# Substitutions at the interface of a minibinder for 5-formyltetrahydrofolate cyclo-ligase

## The surface and the starting design

The binder covers a patch of mixed character on 5-formyltetrahydrofolate cyclo-ligase from *Naumannella*: exposed leucines on strands, an acidic helix residue beside them, and loops carrying both charges. The enzyme converts 5-formyltetrahydrofolate to 5,10-methenyltetrahydrofolate in folate metabolism. The binder is an 86-residue helical minibinder.

Target sequence: MDRVRAQHLIDFLGNNLGPDLVVACYLSRPGEPGTLQAVGMLRAAGAKVLLPAFGPDASAADPQWAWYAGPEELQRGPFGIPQPTTERLRPQTLAEAQVIICPGLAATASGDRLGTGGGWYDRALTWSDPKAAVVLLLNDNEVLDSLPTAENDVPVDVIITEERVIAVE

Starting binder sequence: MSPEELYRIMMQIIEIIASRGDFGVEEVLPEDASDEEFEEFFREQFREIFGNDEDDERQRELENIYADTLLPYFRAHQEFQRRQRQ

This is the structural model for those sequences.
Amino acid sequence: MDRVRAQHLIDFLGNNLGPDLVVACYLSRPGEPGTLQAVGMLRAAGAKVLLPAFGPDASAADPQWAWYAGPEELQRGPFGIPQPTTERLRPQTLAEAQVIICPGLAATASGDRLGTGGGWYDRALTWSDPKAAVVLLLNDNEVLDSLPTAENDVPVDVIITEERVIAVE
Amino acid sequence: MSPEELYRIMMQIIEIIASRGDFGVEEVLPEDASDEEFEEFFREQFREIFGNDEDDERQRELENIYADTLLPYFRAHQEFQRRQRQ
């Protein structure tokens, strides 16, 4: 399933995939829709990938980024979340990304997203290029008919599951 | 949203959290925190997802159901994780 979602992402990107593409992503936990294959396939195709970087005080800091330089350049972060060993970059770096893959628990086909808590991505997205496509990877059964109205969850532009690609209108 | 729809959506979200094994609490509380501490975390999680209306008795009832349902799932998940770490 993780490879199928990653392939759907690659196909969605199409001719935009290459050395001029910057994608912001994340590394998933076990049990979540997996992202490691997608990150690897993006990098292998020549795209530059940003991952979240956490400082020693992850609870208070503005969201930071770091370039993904392959699996040998990862370390365990303070909360058990893998993070790059490369230089931490300012939150403003997110403005370089044309595609932003964010985590979520669920979404509707209309683009409402339920986040994973803490609001990290919602804060990070305040620095994004407004033209960037916000993409969510889900298991297909996590696309729900409705969600509660969420004031702080940034909506998504594209939902990718193992079954389909949903471009939100 | 009707109370029946809200309950159904709540149960769907609980099922997603439990099936993923990602309760979100692991980044906030130590593994040996009390049941009461974990329940309060899940009540806060409910409020973040569904909003916080202290005057809505039905919403407070759902908040408690949410926490009471997730706690045993989380404890089972901790046990599974502990056994996998051998």

All structures here are computed models, and every outcome is a predicted shift in binding that no experiment has tested.

In the starting model, helix 1 of the binder supplies most of the contacts. I13 rests against the target's L114, I16 against L105 and E142, and I17 against L105. Q12 lies on L144, and I9 on S146. R20, near the end of that helix, forms a salt bridge with E142, hydrogen-bonds to the backbone of G104, and lies over G31, E32, P33 and L105. In the loop that follows, D22 and E27 both pair with R29, although D22 also sits near the like-charged E32; E27 touches F79 as well. Helix 2 adds I49 on L114 and F50 on P148.

Each round below substituted residues in the parent, the best design up to that point.

## Round 1: I16→T and E48→N

This round combined I16→T on helix 1 with E48→N on helix 2. A possible large loss of affinity was flagged for the pair, and the parent stayed as it was.

I16 had rested against the target's L105 and E142, while E48 had no lasting contact. The variant's binding pose was not predicted reliably, so its new contacts are unknown. Threonine is smaller and more polar than isoleucine, which probably suits a leucine surface less well, but the two substitutions were not separated.

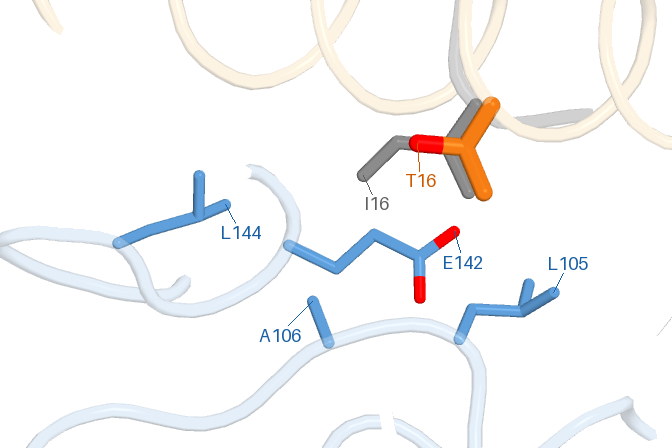
Close-up of I16→T, with the old side chain in gray, the new one in orange, and the target's L105, A106, E142 and L144 in blue. In every panel, a dashed line is a polar contact in that particular model; the discussion ignores those that don't recur across predictions.

## Round 2: I16→K, R20→T and D22→L

Here I16→K and R20→T on helix 1 were joined by D22→L in the following loop. The takeaway was a prediction of much poorer binding, and the parent was retained.

Before the change, I16 covered L105 and E142, R20 held its salt bridge to E142 and its hydrogen bond to the backbone of G104, and D22 paired with R29. No trustworthy pose emerged for the variant. Threonine has no charge to offer E142, so the loss of arginine is a plausible contributor, though the blame cannot be divided among three substitutions.

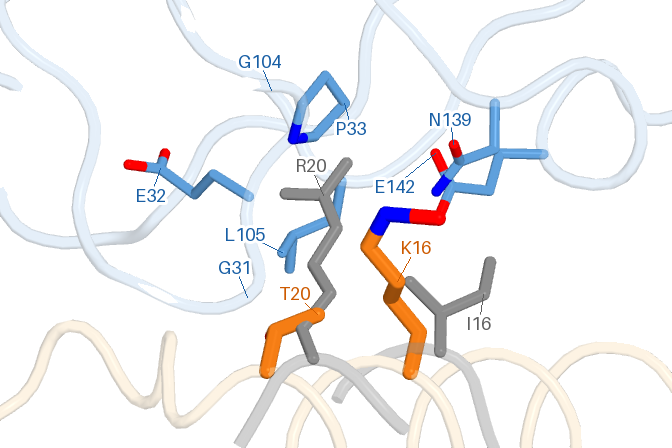
Close-up of R20→T and I16→K, with the target's G31, E32, P33, G104, L105, N139 and E142.

## Round 3: Q12→M, I17→F and E48→Q

Two helix 1 substitutions, Q12→M and I17→F, were made alongside E48→Q on helix 2. What they produced, where the target is concerned, was far weaker predicted binding, and the parent was kept.

Q12 had lain on L144 and I17 on L105; E48 again had no lasting partner. The model gave no dependable placement for the variant. Phenylalanine is bulkier than isoleucine and may not fit in the space beside L105, but the round does not isolate that effect.

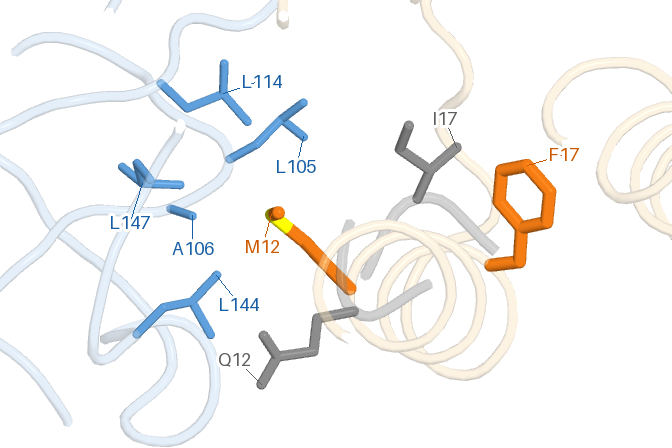
Close-up of Q12→M and I17→F, the variant laid onto the earlier design's pose, with the target's L105, A106, L114, L144 and L147.

## Round 4: D22→F and F80→E

This round placed an aromatic residue in the loop, D22→F, and an acidic one on helix 3, F80→E. A possible affinity gain was flagged, and the variant became the new parent.

D22 gave up its salt bridge with the target's R29, but also its like-charged proximity to E32. F22 made no lasting contact of its own, and position 80 had none before or after. Elsewhere, the binder's F23 came to rest against T116, while I16 and I17 both lost L105. Relief of the repulsion from E32 may have helped; the contacts otherwise give no clear account of the gain, and neither substitution can claim it alone.

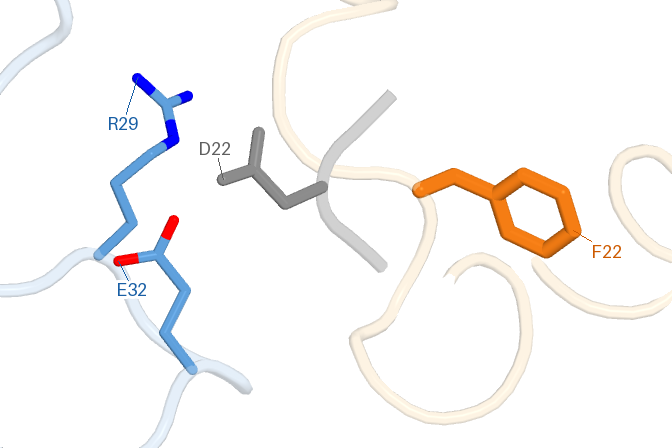
Close-up of D22→F, with the target's R29 and E32.

## Round 5: I9→R and E27→D

I9→R, on helix 1, was paired with E27→D in the loop. The takeaway was a predicted deterioration in binding, so the parent stood.

I9 had rested against the target's S146. R9 instead formed hydrogen bonds to S146, to both its backbone and its side chain. D27 kept the salt bridge with R29 and the contact with F79, while F23 lost T116. Hydrogen bonds gained were evidently not enough to improve the prediction. One likely reason is the cost of stripping water from a charged arginine.

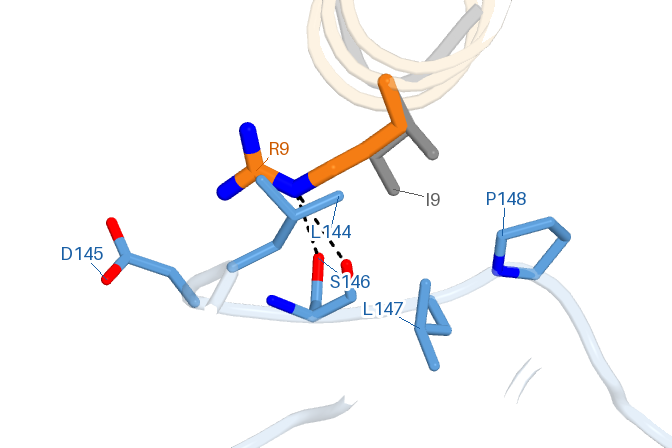
Close-up of I9→R, with the target's L144, D145, S146, L147 and P148.

## Round 6: F23→Y and F50→V

The loop residue F23 became tyrosine, F23→Y, and F50 on helix 2 became valine, F50→V. Together they produced much weaker predicted binding to the target, and the parent was unchanged.

F23 had lain against R29, L105 and T116, and F50 against P148. The variant's pose could not be predicted with confidence. Valine is smaller than phenylalanine and lacks its aromatic ring, so it probably covers P148 less fully; how much the added hydroxyl at position 23 mattered is unresolved.

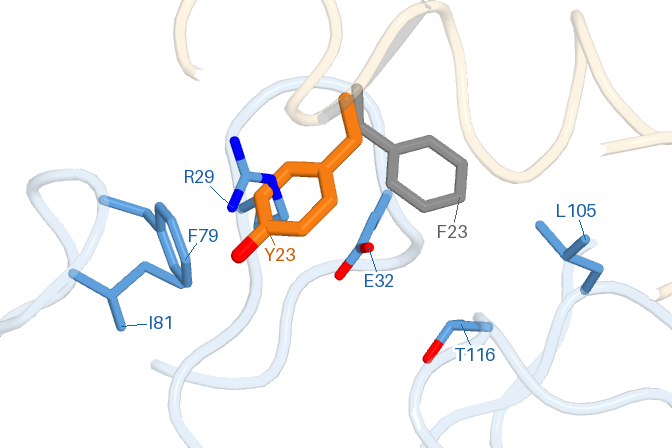
Close-up of F23→Y, the variant laid onto the earlier design's pose, with the target's R29, E32, F79, I81, L105 and T116.

## Round 7: P3→E, I17→H and Q59→H

P3→E and I17→H fell on helix 1, and Q59→H on helix 3. A possible affinity loss was flagged, and the parent was retained.

In the parent, none of the three positions had a lasting contact with the target. Afterwards H17 lay against L105, while positions 3 and 59 still touched nothing. The interface therefore gained a contact even as predicted binding fell, and the contacts do not explain the result.

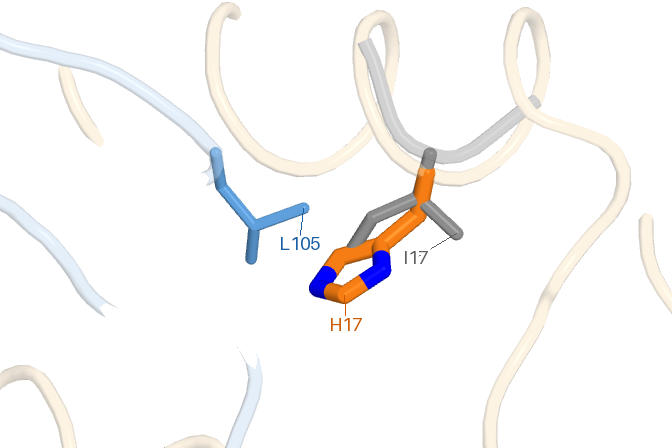
Close-up of I17→H, with the target's L105.

## Round 8: R20→M, E27→I and E48→D

This round changed R20→M on helix 1, E27→I in the loop and E48→D on helix 2. The takeaway was a large predicted drop in binding, and the parent remained in place.

R20 had bridged to E142, bonded to the backbone of G104 and covered G31, P33 and L105. E27 had paired with R29 and touched F79, and E48 only grazed G117. No reliable pose was obtained. Methionine and isoleucine are uncharged, so neither could replace the salt bridges at its position, a probable though unseparated cause.

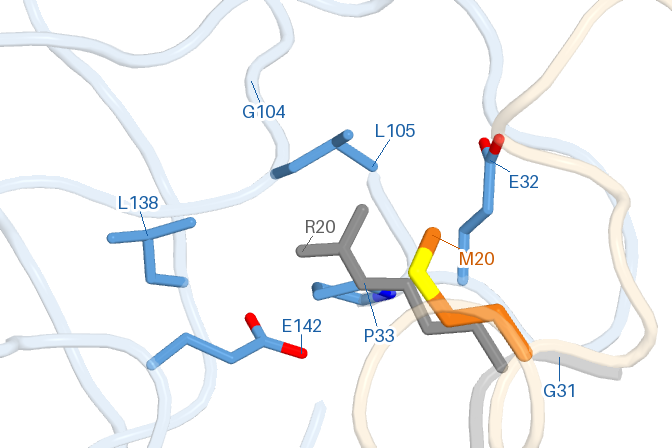
Close-up of R20→M, with the target's G31, E32, P33, G104, L105, L138 and E142.

## Round 9: I9→V, M11→E and E27→D

I9→V and M11→E on helix 1 accompanied E27→D in the loop. What they produced was essentially unaltered predicted binding, and the parent was not replaced.

V9 made only slight contact with S146, L147 and P148, where I9 had rested firmly on S146. Position 11 touched nothing in either version, and D27 kept both R29 and F79. The binder's M1 newly lay against L147. Valine is a slightly smaller hydrophobic residue, so a modest change at position 9 is reasonable.

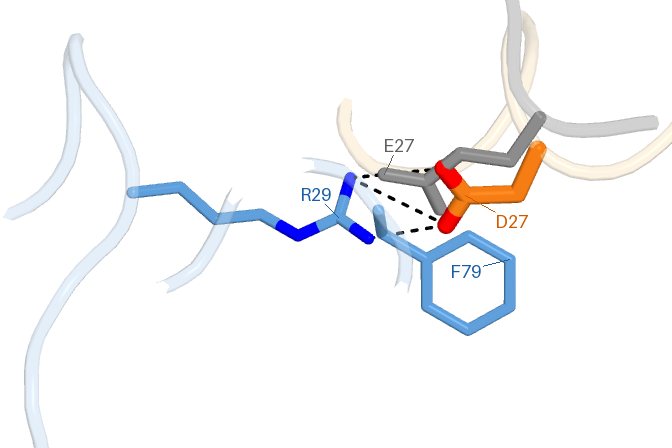
Close-up of E27→D, with the target's R29 and F79.

## Round 10: E5→I, R20→P and F50→M

Helix 1 took E5→I and R20→P, and helix 2 took F50→M. A possible large affinity loss was flagged, and the parent was kept.

E5 had hydrogen-bonded to S146, R20 had its usual set of contacts around E142 and G104, and F50 had covered P148. The model found no convincing pose for the variant. Proline removes the arginine's charge and also tends to disrupt helices, so it is a likely contributor among the three.

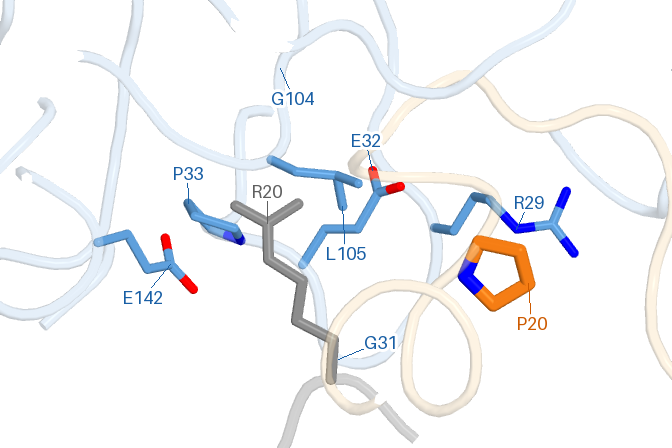
Close-up of R20→P, the variant laid onto the earlier design's pose, with the target's R29, G31, E32, P33, G104, L105 and E142.

## Round 11: R20→E and F23→I

R20→E at helix 1 was combined with F23→I in the loop. The takeaway was much poorer predicted binding, and the parent held.

R20 had paired with the target's E142, and F23 had lain on R29, L105 and T116. The variant's placement was too uncertain to read contacts from. Glutamate reverses the charge opposite E142, turning a likely attraction into a likely repulsion. The loss of the aromatic ring at position 23 may also have contributed.

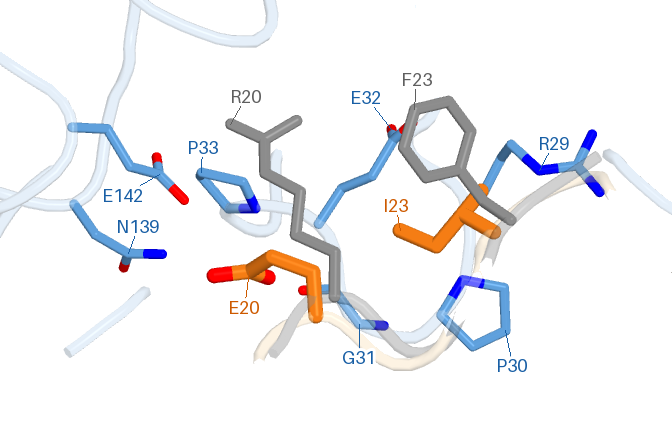
Close-up of R20→E and F23→I, the variant laid onto the earlier design's pose, with the target's R29, P30, G31, E32, P33, N139 and E142.

## Round 12: I16→M and F50→I

I16→M on helix 1 was made with F50→I on helix 2. The pair produced far weaker predicted binding to the target, and the parent was unchanged.

I16 had rested against E142 and F50 against P148; no reliable pose showed what replaced them. Both new residues are hydrophobic, so greasiness alone was apparently not enough. Side-chain shape probably matters at one or both positions, but the round cannot say which.

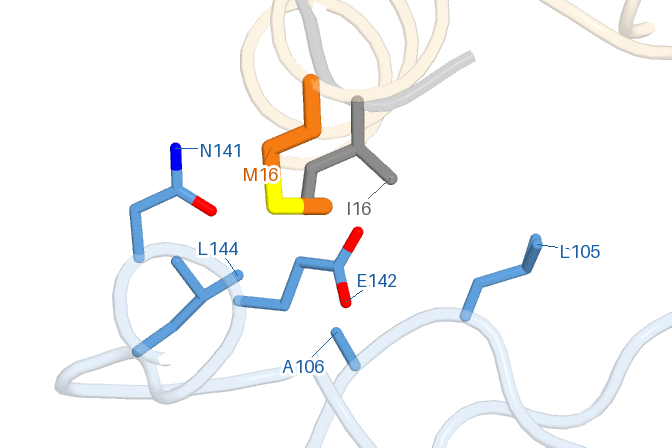
Close-up of I16→M, with the target's L105, A106, N141, E142 and L144.

## Round 13: Q12→H, I13→V and I16→E

Three helix 1 residues changed together: Q12→H, I13→V and I16→E. A possible large loss of affinity was flagged, and the parent stayed.

Q12 had covered L144, I13 had covered L114, and I16 had rested against E142. The new pose was not dependable. Glutamate at position 16 would bring a negative charge towards the negative E142, a plausible source of repulsion, although the other two substitutions were never tested apart from it.

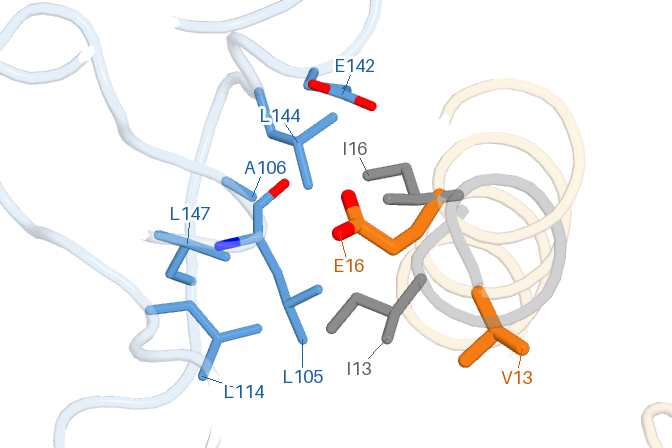
Close-up of I16→E and I13→V, the variant laid onto the earlier design's pose, with the target's L105, A106, L114, E142, L144 and L147.

## Round 14: R8→K, E27→D and F74→V

R8→K on helix 1, E27→D in the loop and F74→V on helix 3 were made together. The takeaway was a predicted improvement in binding, and this variant became the new parent.

R8 had grazed S146, and K8 grazed D145 instead. D27 preserved the salt bridge with R29 and the contact with F79, and position 74 touched nothing before or after. Elsewhere, I16 regained L105, F22 settled against R29, and F23 lost T116. The recovered hydrophobic contact with L105 may have contributed, but the gain belongs to the trio.

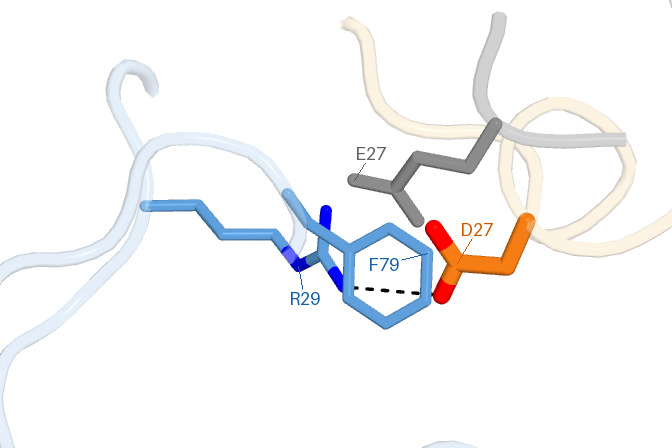
Close-up of E27→D, with the target's R29 and F79.

## Round 15: Y7→E and E54→P

Y7→E sat on helix 1 and E54→P in a loop. They produced no appreciable change in predicted binding, and the parent was kept.

Neither position had a lasting contact with the target in either version. That absence is consistent with the flat result.

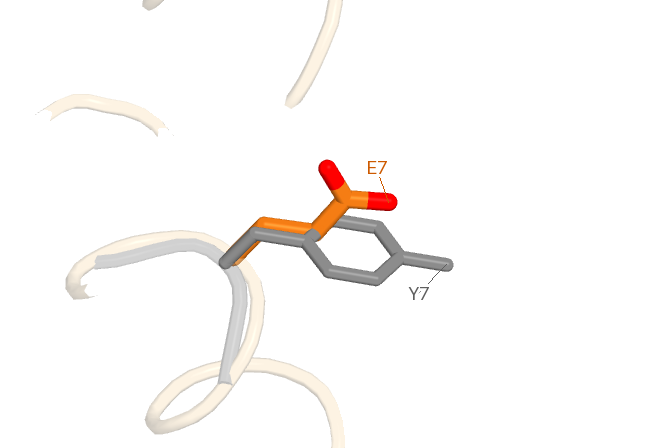
Close-up of Y7→E, with no target residue close enough to be drawn.

## Round 16: E54→P and P72→V

E54→P appeared again, this time with P72→V on helix 3. A possible affinity loss was flagged, and the parent stood.

Neither residue touched the target before or after. Around them, however, E5 lost its hydrogen bond to S146 and F22 lost R29, while F23 gained R29, E32 and T116. These shifts cut both ways and do not settle the cause. E54→P had looked neutral beside Y7→E, which casts some suspicion on P72→V without proving it.

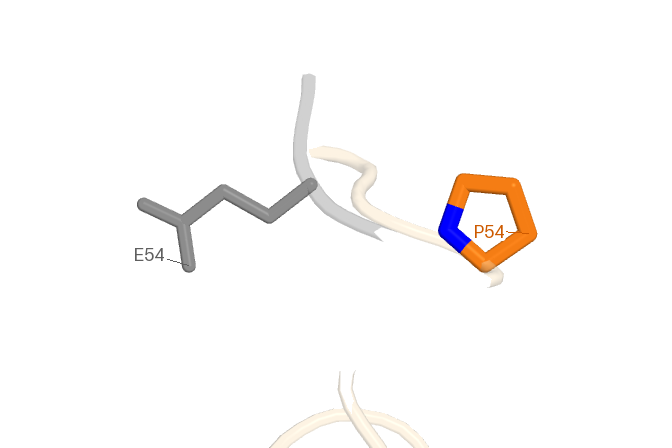
Close-up of E54→P, the old binder laid onto the new pose, with no target residue close enough to be drawn.

## Round 17: F38→Y, E61→R and T69→R

F38→Y on helix 2 was joined by E61→R and T69→R on helix 3. The takeaway was that predicted binding held steady, and the parent was not replaced.

None of the three positions had a lasting contact with the target, before or after. Even two added positive charges made little predicted difference here, probably because they lie away from the interface.

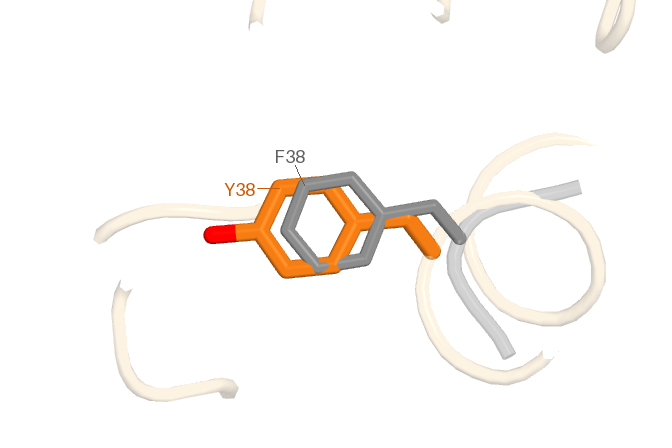
Close-up of F38→Y, with no target residue close enough to be drawn.

## The best design

The best design is the parent from round 14, which carries R8→K, D22→F, E27→D, F74→V and F80→E. It is predicted to bind far better than the starting design, and its modelled interface is confident.

Best binder sequence: MSPEELYKIMMQIIEIIASRGFFGVEDVLPEDASDEEFEEFFREQFREIFGNDEDDERQRELENIYADTLLPYVRAHQEEQRRQRQ

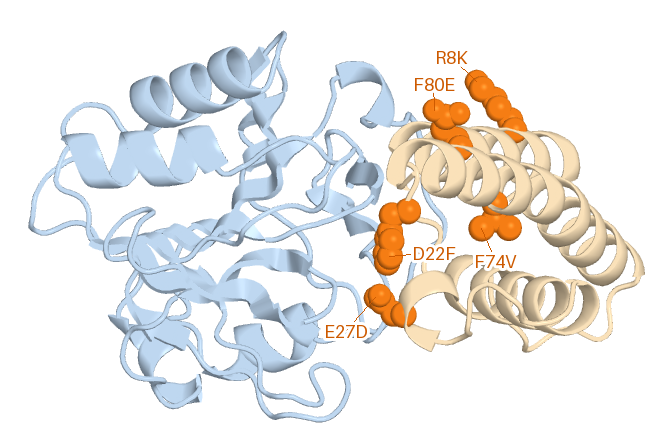
The whole final complex, with the target in pale blue, the binder in pale orange, and the side chains that differ from the start as orange spheres.

## What this target wants from a binder

The predictions favor a hydrophobic helix 1 with a positive charge near its end. R20 is the clearest case: threonine, methionine, proline and glutamate all coincided with large predicted losses, always alongside other substitutions. A long, positively charged side chain suits E142 and can also reach the backbone of G104.

Position 16, facing L105 and E142, favors isoleucine. Threonine, lysine, methionine and glutamate all appeared in much weaker variants, so neither charge nor hydrophobicity alone seems sufficient. I13 on L114, I17 on L105 and Q12 on L144 are also best left alone, on thinner evidence. Position 9 seems to accept valine, whereas arginine coincided with a loss.

On helix 2, F50 covers P148, and valine, methionine and isoleucine all accompanied large losses; an aromatic residue is the safer choice. I49, on L114, was never varied.

In the loop, position 27 should stay acidic to pair with R29. Aspartate kept that contact each time, though outcomes varied with its companions. Phenylalanine at position 22 featured in a gain, possibly by removing a negative charge near E32. F23 is best kept, since tyrosine and isoleucine both appeared in much weaker variants.

Away from the interface, several substitutions were predicted to be neutral, but the round containing P72→V shows that distant changes are not automatically safe. Nor is a new contact a guarantee: R9 and H17 both gained one in designs predicted to bind less well.